# Tuning a minibinder against a UPF0213 protein

The binder covers a patch of helix, strand and loop on its target, the UPF0213 protein F3I50_16835 from Gammaproteobacteria. On this surface, hydrophobic side chains lie among charged and polar ones.

Target sequence: MSQQWQLYIVRTAKGSLYTGITTDVMRRFDQHQTGRGARALRGKGPLALVFHCDAGDRASASRLEYQVKQLTRQQKLQLVAGQPVSLESWLGITAGD

Starting binder, 63 residues: QRPRRAILEVPLDVSPEELERRVRAEAAREGFRVASFRVLRAMPSEAHAGMKLLLIQYLPEPQ

Computed backbone of the complex, before any changes:
């Protein structure tokens, strides 16, 4: 029973980028791909997983999700191209906010 | 080049050749050619009997 959360980014067929958090990226992606996930992704296939990383506990993951969702499209493309090992370092987040 | 990850849905009995074709096709959609790849995780598809999901890690070829 891990409380390890992951942050991920999915690209739609039209190229839109969707950010989410989950405890199991494979199961969540399956839900999205089969229409059982986020309403925003329904009918937007084929979907592609283009980024995912460990995001810590629920609170940390939620904070990271909010920050990633505030990025411009160009910044998200840079994040995906870079595939950083540490999302927090890439975003410039310091411990103890 | 940094490793990239993808999730593929494939038949439970997918052949190595078909898996390679699927990985190369997916990487090509993202603009990359594949130097190598491996399967990190697998799980049965909950929605489609006879299918499984694979978490793939591939290394793009240098440009």
């Amino acid at each position: 029973m891990s409380q390890q959360w992951q942050l991920y980014i999915v690209r739609t067929a039209k190229g839109s980028l969707y950010t989410g958090i989950t405890t199991d990226v494979m199961r969540r992606f399956d839900q999205h791909q089969t229409g059982r996930g986020a309403r925003a992704l329904r009918g937007k296939g084929p979907l592609a997983l283009v980024f995912h990383c460990d995001a810590g506990d629920r609170a940390s993951a939620s904070r990271l999700e909010y920050q990633v969702k505030q990025l411009t499209r160009q910044q998200k493309l840079q994040l995906v191209a870079g595939q950083p090992v540490s999302l927090e370092s890439w975003l410039g987040i310091t411990a103890g906010d | 080049q940094r490793p990239r990850r993808a999730i593929l849905e494939v038949p439970l009995d997918v052949s190595p050749e078909e898996l390679e074709r699927r990985v190369r096709a997916e990487a090509a959609r993202e603009g990359f050619r594949v130097a190598s790849f491996r399967v990190l995780r697998a799980m049965p598809s909950e929605a489609h009997a006879g299918m499984k999901l694979l978490l793939i890690q591939y290394l793009p070829e240098p440009q």

At the outset, binder I7 rests against target M26, F29 and L49, while binder R41, M43 and L55 also gather around M26. Binder R5 hydrogen-bonds to target H52, and binder E30 forms a salt bridge with target R11.

All structures and outcomes here are computed predictions about the interface, not measurements. Each variant is made from the current lead, the best design so far, and compared with it. Swaps always name binder residues.

## 1. I7V and R41K

What happens with I7V in the first strand and R41K in the second?

Result: The variant is far less likely to bind, by the model. It has no reliable placement, so its contacts are unknown. Valine offers one carbon less to target M26, F29 and L49, and lysine replaces an arginine lying against target M26. Either could loosen the fit.

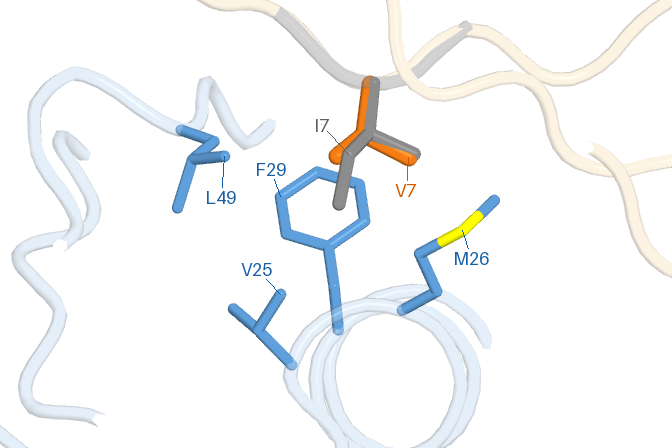
I7V laid onto the earlier pose by target V25, M26, F29 and L49, with the old side chain gray, the new one orange and target residues blue. The close-ups each come from a single predicted structure, whose polar contacts are dashed; a bond that most other predictions lack is treated as absent in the text.

## 2. R41K and L53G

What if R41K is paired with L53G in the third strand?

Result: The model makes binding much less likely and settles on no clear pose. Glycine removes the side chain that lay against target D30, and its flexibility generally suits strands poorly. R41K may contribute too.

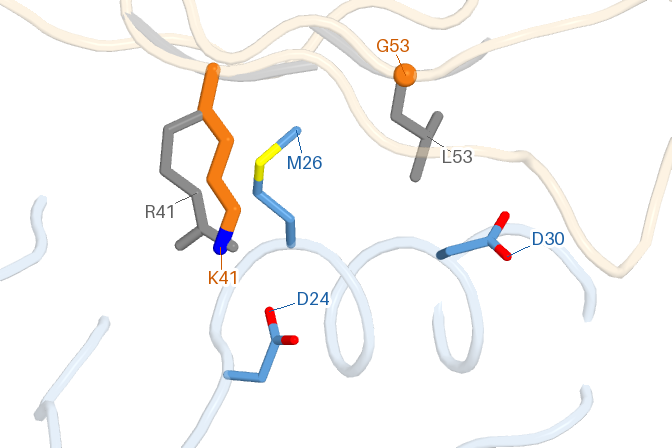
R41K and L53G laid onto the earlier pose, with target D24, M26 and D30.

## 3. L53V

How does L53V fare alone?

Result: Binding is about as likely as before, by the model, and the starting design remains the current lead. Valine keeps leucine's contact with target D30 and also meets target M26. A smaller, strand-friendly hydrophobic residue seems adequate here.

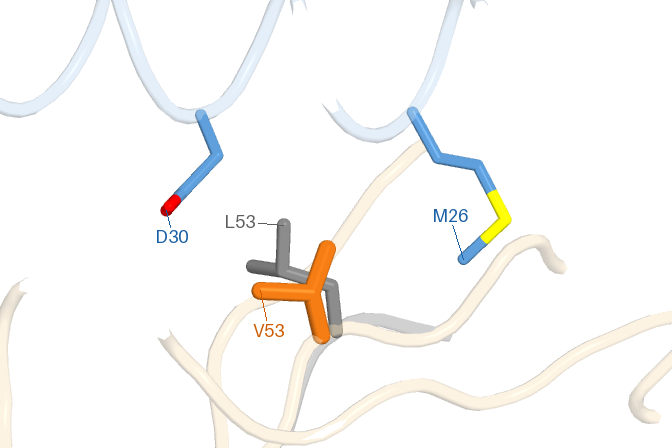
L53V beside target M26 and D30.

## 4. H48R

What does H48R do in the loop between the second and third strands?

Result: The model finds this variant more likely to bind, and it becomes the current lead. Histidine only grazed target T34, and arginine has no consistent partner, so the contacts do not explain the gain.

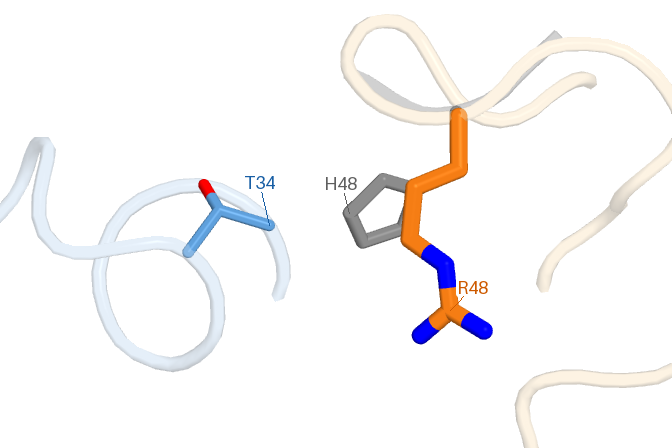
H48R near target T34.

## 5. A6E, A42E and L54R

What comes of putting a charge in each strand with A6E, A42E and L54R?

Result: Predicted binding becomes far less likely. A6 had only brushed target L49, as A42 and L54 had brushed target M26, and the variant cannot be placed reliably. Charging three nonpolar positions may disturb the sheet in this sequence.

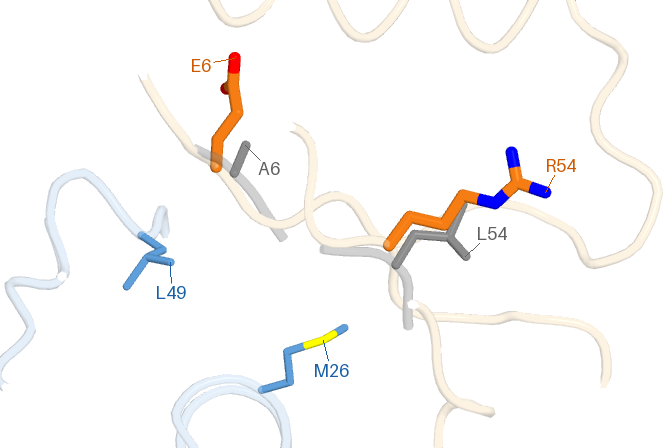
A6E and L54R with target M26 and L49.

## 6. A6E

And A6E by itself?

Result: This variant is also far less likely to bind, by the model, with no dependable pose. The glutamate alone is enough to do harm in this background, though alanine's faint contact with target L49 does not reveal why.

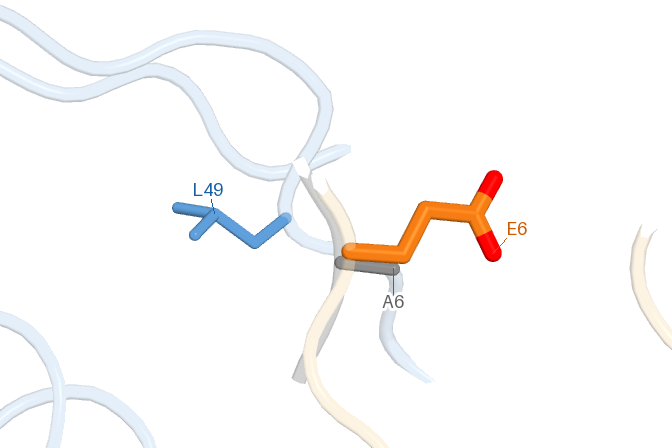
A6E beside target L49.

## 7. L8V, A42E and A49P

How do the strand swaps L8V and A42E combine with A49P in the loop?

Result: Binding is more likely, by the model, and all three enter the current lead. Position 42 still only skims target M26, and positions 8 and 49 have no lasting target contact before or after. Valine favors strands and proline stiffens loops, so the benefit may lie in the binder's own shape, but no single swap can be credited.

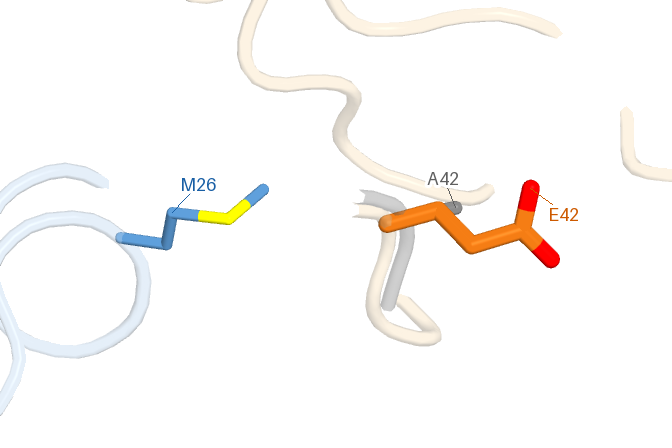
A42E near target M26.

## 8. R2K and A47S

What follows from two loop swaps, R2K and A47S?

Result: The model judges the variant less likely to bind. Lysine preserves arginine's hydrogen bond to the backbone of target G82. Serine stays against target T34, as alanine did, and adds hydrogen bonds to it and to target R36. These may not repay the cost of taking a hydroxyl out of water, or the loss may come from R2K.

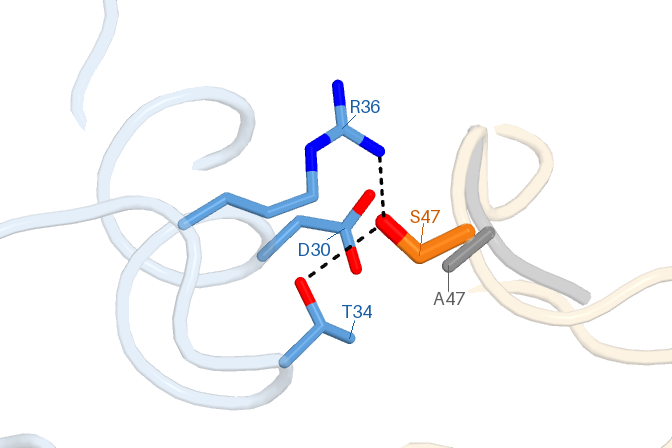
A47S with target D30, T34 and R36.

## 9. V8A, A35E and R48H

What about V8A in the first strand, with A35E and R48H in loops?

Result: The modelled likelihood of binding falls sharply. None of these positions holds a steady target contact in either design, so the contacts offer no explanation. R48H undoes an earlier gain, and V8A may weaken the binder's internal packing.

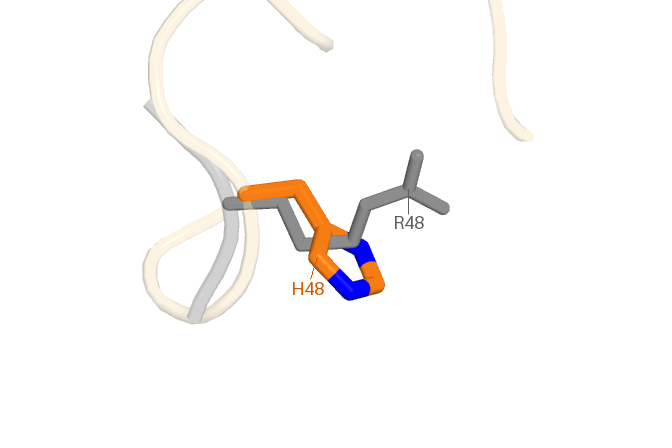
R48H, with no target residue close enough to be drawn.

## 10. I7W and E46K

How does the binder respond to I7W in the first strand and E46K in the loop?

Result: It is much less likely to bind, by the model, and no trustworthy pose emerges. Tryptophan may be too bulky for isoleucine's place among target M26, F29 and L49. E46 had a backbone hydrogen bond to target D30 despite their like charges. Lysine would remove that repulsion, but any benefit is hidden in this pairing.

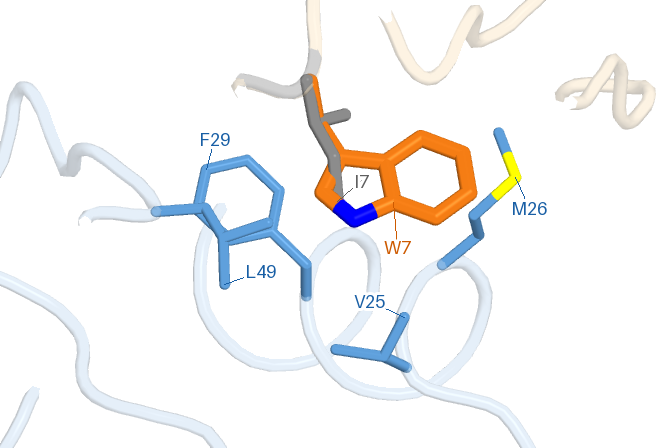
I7W laid onto the earlier pose, with target V25, M26, F29 and L49.

## 11. R2E and E46S

What is the effect of changing loop charges with R2E and E46S?

Result: By the model, binding is far less likely. S46 keeps the backbone hydrogen bond to target D30 and replaces the repulsion with a further hydrogen bond. E2, however, loses the bond to target G82 and only grazes target V85. Binder R5 also lets go of target H52, and binder A47 of target T34, suggesting that wider losses outweigh a local gain.

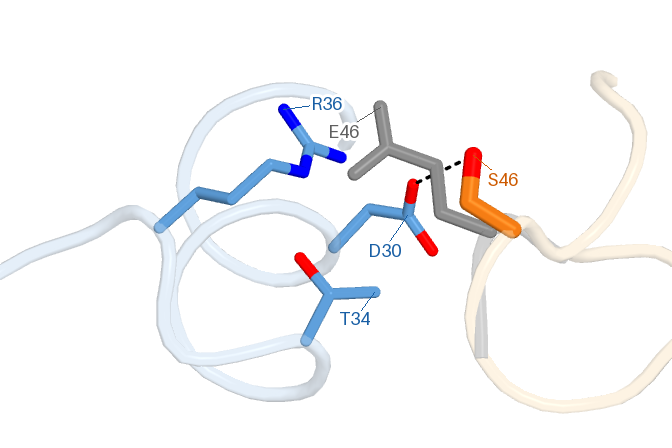
E46S with target D30, T34 and R36, the old binder laid onto the new pose.

## 12. R4H, M43Y and L54Y

What if each strand gains an aromatic ring, through R4H, M43Y and L54Y?

Result: The variant is predicted to be far less likely to bind, and it sits differently on the target. R4's contact with target Q83 disappears, as does L54's light touch on target M26. Where M43 lay across target M26, R27 and D30, tyrosine hydrogen-bonds to target Q33. A rigid ring may follow this helix less well than flexible methionine, though the swaps are not separated.

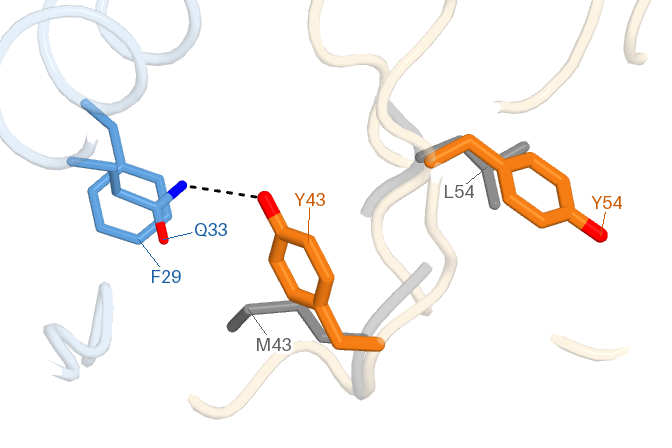
M43Y and L54Y with target F29 and Q33, the old binder laid onto the new pose.

## 13. A6E, E9L and A35E

Where do A6E and E9L in the first strand, plus A35E in a loop, take the design?

Result: It is more likely to bind, by the model, and all three join the current lead. E9L removes a negative charge near target D30, although leucine finds no steady partner. Position 6 still just brushes target L49, and position 35 stays out of contact. Binder S45 gains a hydrogen bond to target D30, while those from binder R2 to target G82 and binder R5 to target H52 are lost.

Relief of repulsion is a plausible cause, but is not isolated. A6E, harmful earlier, is tolerated here, so its effect appears to depend on the surrounding sequence.

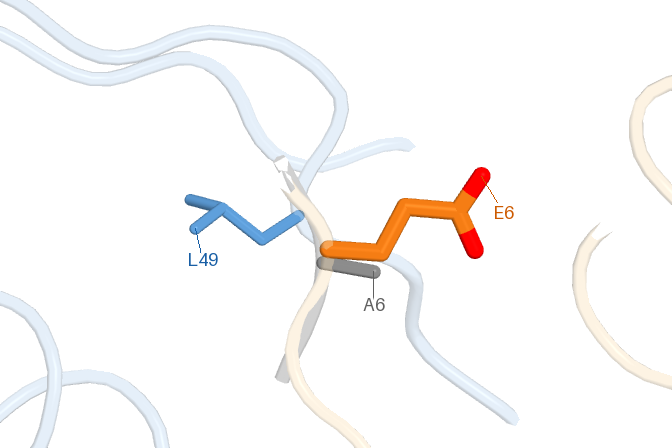
A6E near target L49.

## 14. R2Y, E46D and L55Y

How do the loop swaps R2Y and E46D fare alongside L55Y in the third strand?

Result: The chance of binding drops steeply in the model, which gives no reliable pose. R2 had bonded to the backbone of target Q83 and touched target V85, E46 had its backbone bond to target D30, and L55 lay against target M26 and H52. Tyrosine might crowd that last site, but three contact points change at once.

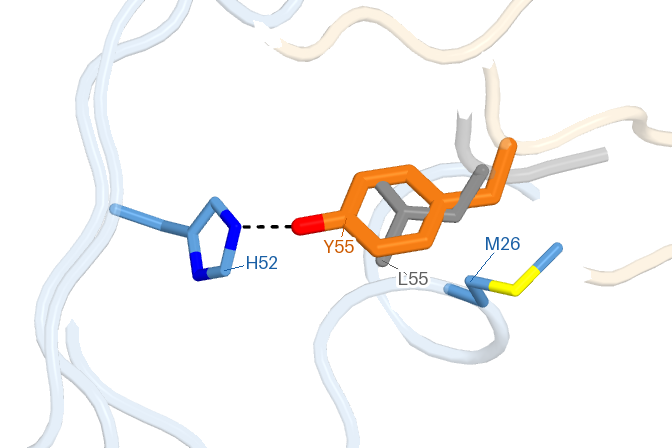
L55Y with target M26 and H52.

## 15. R22A and L54R

What happens with R22A in the helix and L54R in the third strand?

Result: The model rates binding as more likely, and both swaps pass into the current lead. Position 22 has no steady target contact, and position 54 only skims target M26, before and after. Elsewhere, binder R5 regains its hydrogen bond to target H52 and binder L53 meets target M26, suggesting an indirect adjustment of the fit.

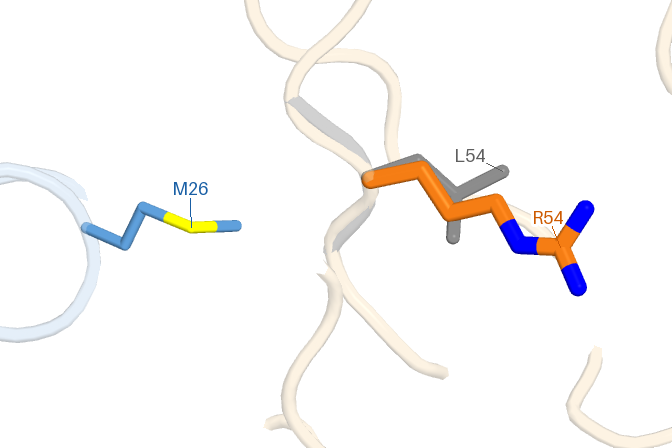
L54R near target M26.

## 16. R41H and S45K

What do R41H in the second strand and S45K in the following loop bring?

Result: Binding is far less likely, by the model, and the pose is unresolved. In the current lead, R41 forms a salt bridge with target D24 and leans on target M26, while S45 hydrogen-bonds to target D30. Histidine is short and mostly neutral, and lysine is much longer than serine, so either swap could break a polar link.

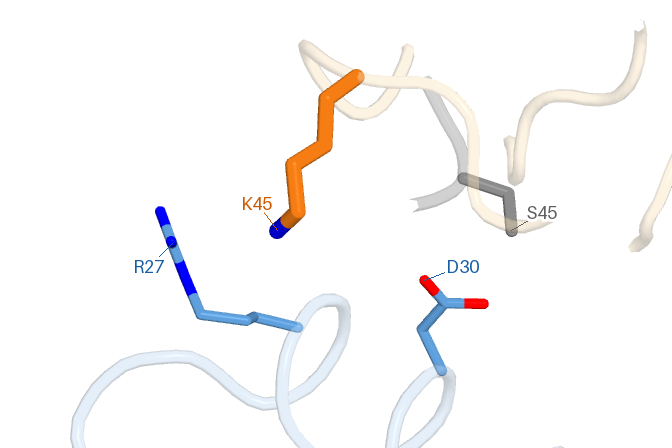
S45K laid onto the earlier pose, with target R27 and D30.

## 17. R41I

What does R41I do alone?

Result: It leaves the binder much less likely to bind, by the model. The salt bridge to target D24 vanishes, contact with target M26 fades, and binder R5 loses its hydrogen bonds to target H52. Arginine apparently does two jobs, offering a charged tip to the aspartate and a long stem to the methionine.

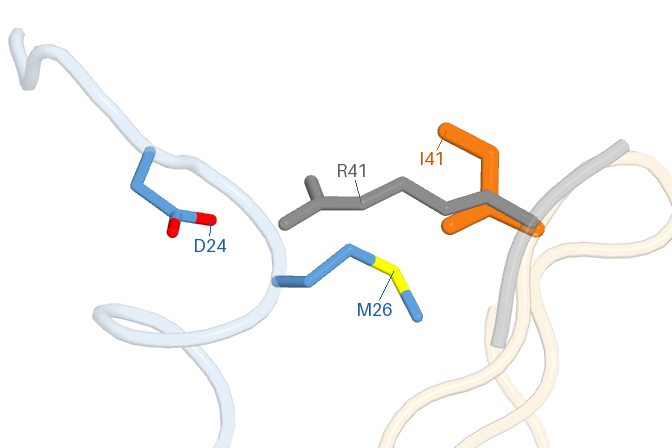
R41I with target D24 and M26.

## 18. L53M

How does L53M play out in the third strand?

Result: The model finds the variant less likely to bind. Methionine touches target M26 and D30 just as leucine does, but binder E46 loses a salt bridge with target R27. The longer side chain may nudge the neighboring loop.

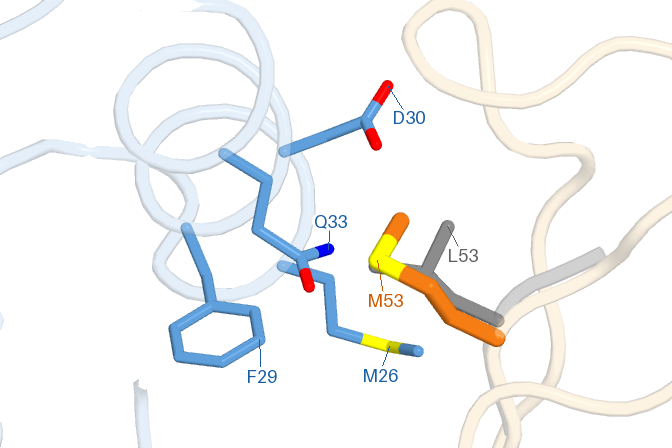
L53M with target M26, F29, D30 and Q33.

## What does this target want from a binder?

The best design overall is variant 15, which the model finds far more likely to bind than the start. It carries A6E, L8V, E9L, R22A, A35E, A42E, H48R, A49P and L54R.

Final sequence: QRPRREIVLVPLDVSPEELERAVRAEAAREGFRVESFRVLREMPSEARPGMKLRLIQYLPEPQ

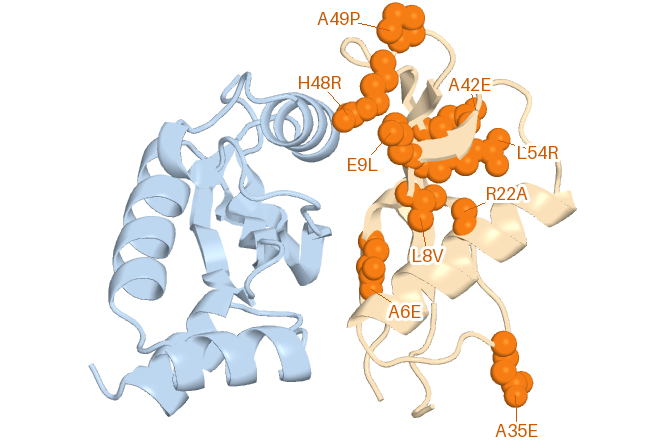
The final complex, with the target pale blue, the binder pale orange and side chains that differ from the start as orange spheres.

The predictions favor a cluster of medium-sized hydrophobic side chains around target M26: binder I7, which also reaches target F29 and L49, together with binder M43, L53 and L55. At position 53, valine does about as well as leucine where tried, and methionine does worse.

Around this cluster, they favor arginine at binder position 41 to pair with target D24. The best design also has salt bridges from binder E30 to target R11 and binder E46 to target R27, and hydrogen bonds from binder R5 to target H52 and binder S45 to target D30. At the edges, binder R2 and R4 rest on target Q83, and binder A47 and R48 on target T34.

The predictions argue against replacing binder R41. More tentatively, since these swaps come in groups, they disfavor shrinking position 7, glycine at 53, aromatic rings at 7, 43 or 55, and an acid at 9 near target D30. The predicted gains all come from keeping the main contact residues and changing positions that touch the target lightly or not at all.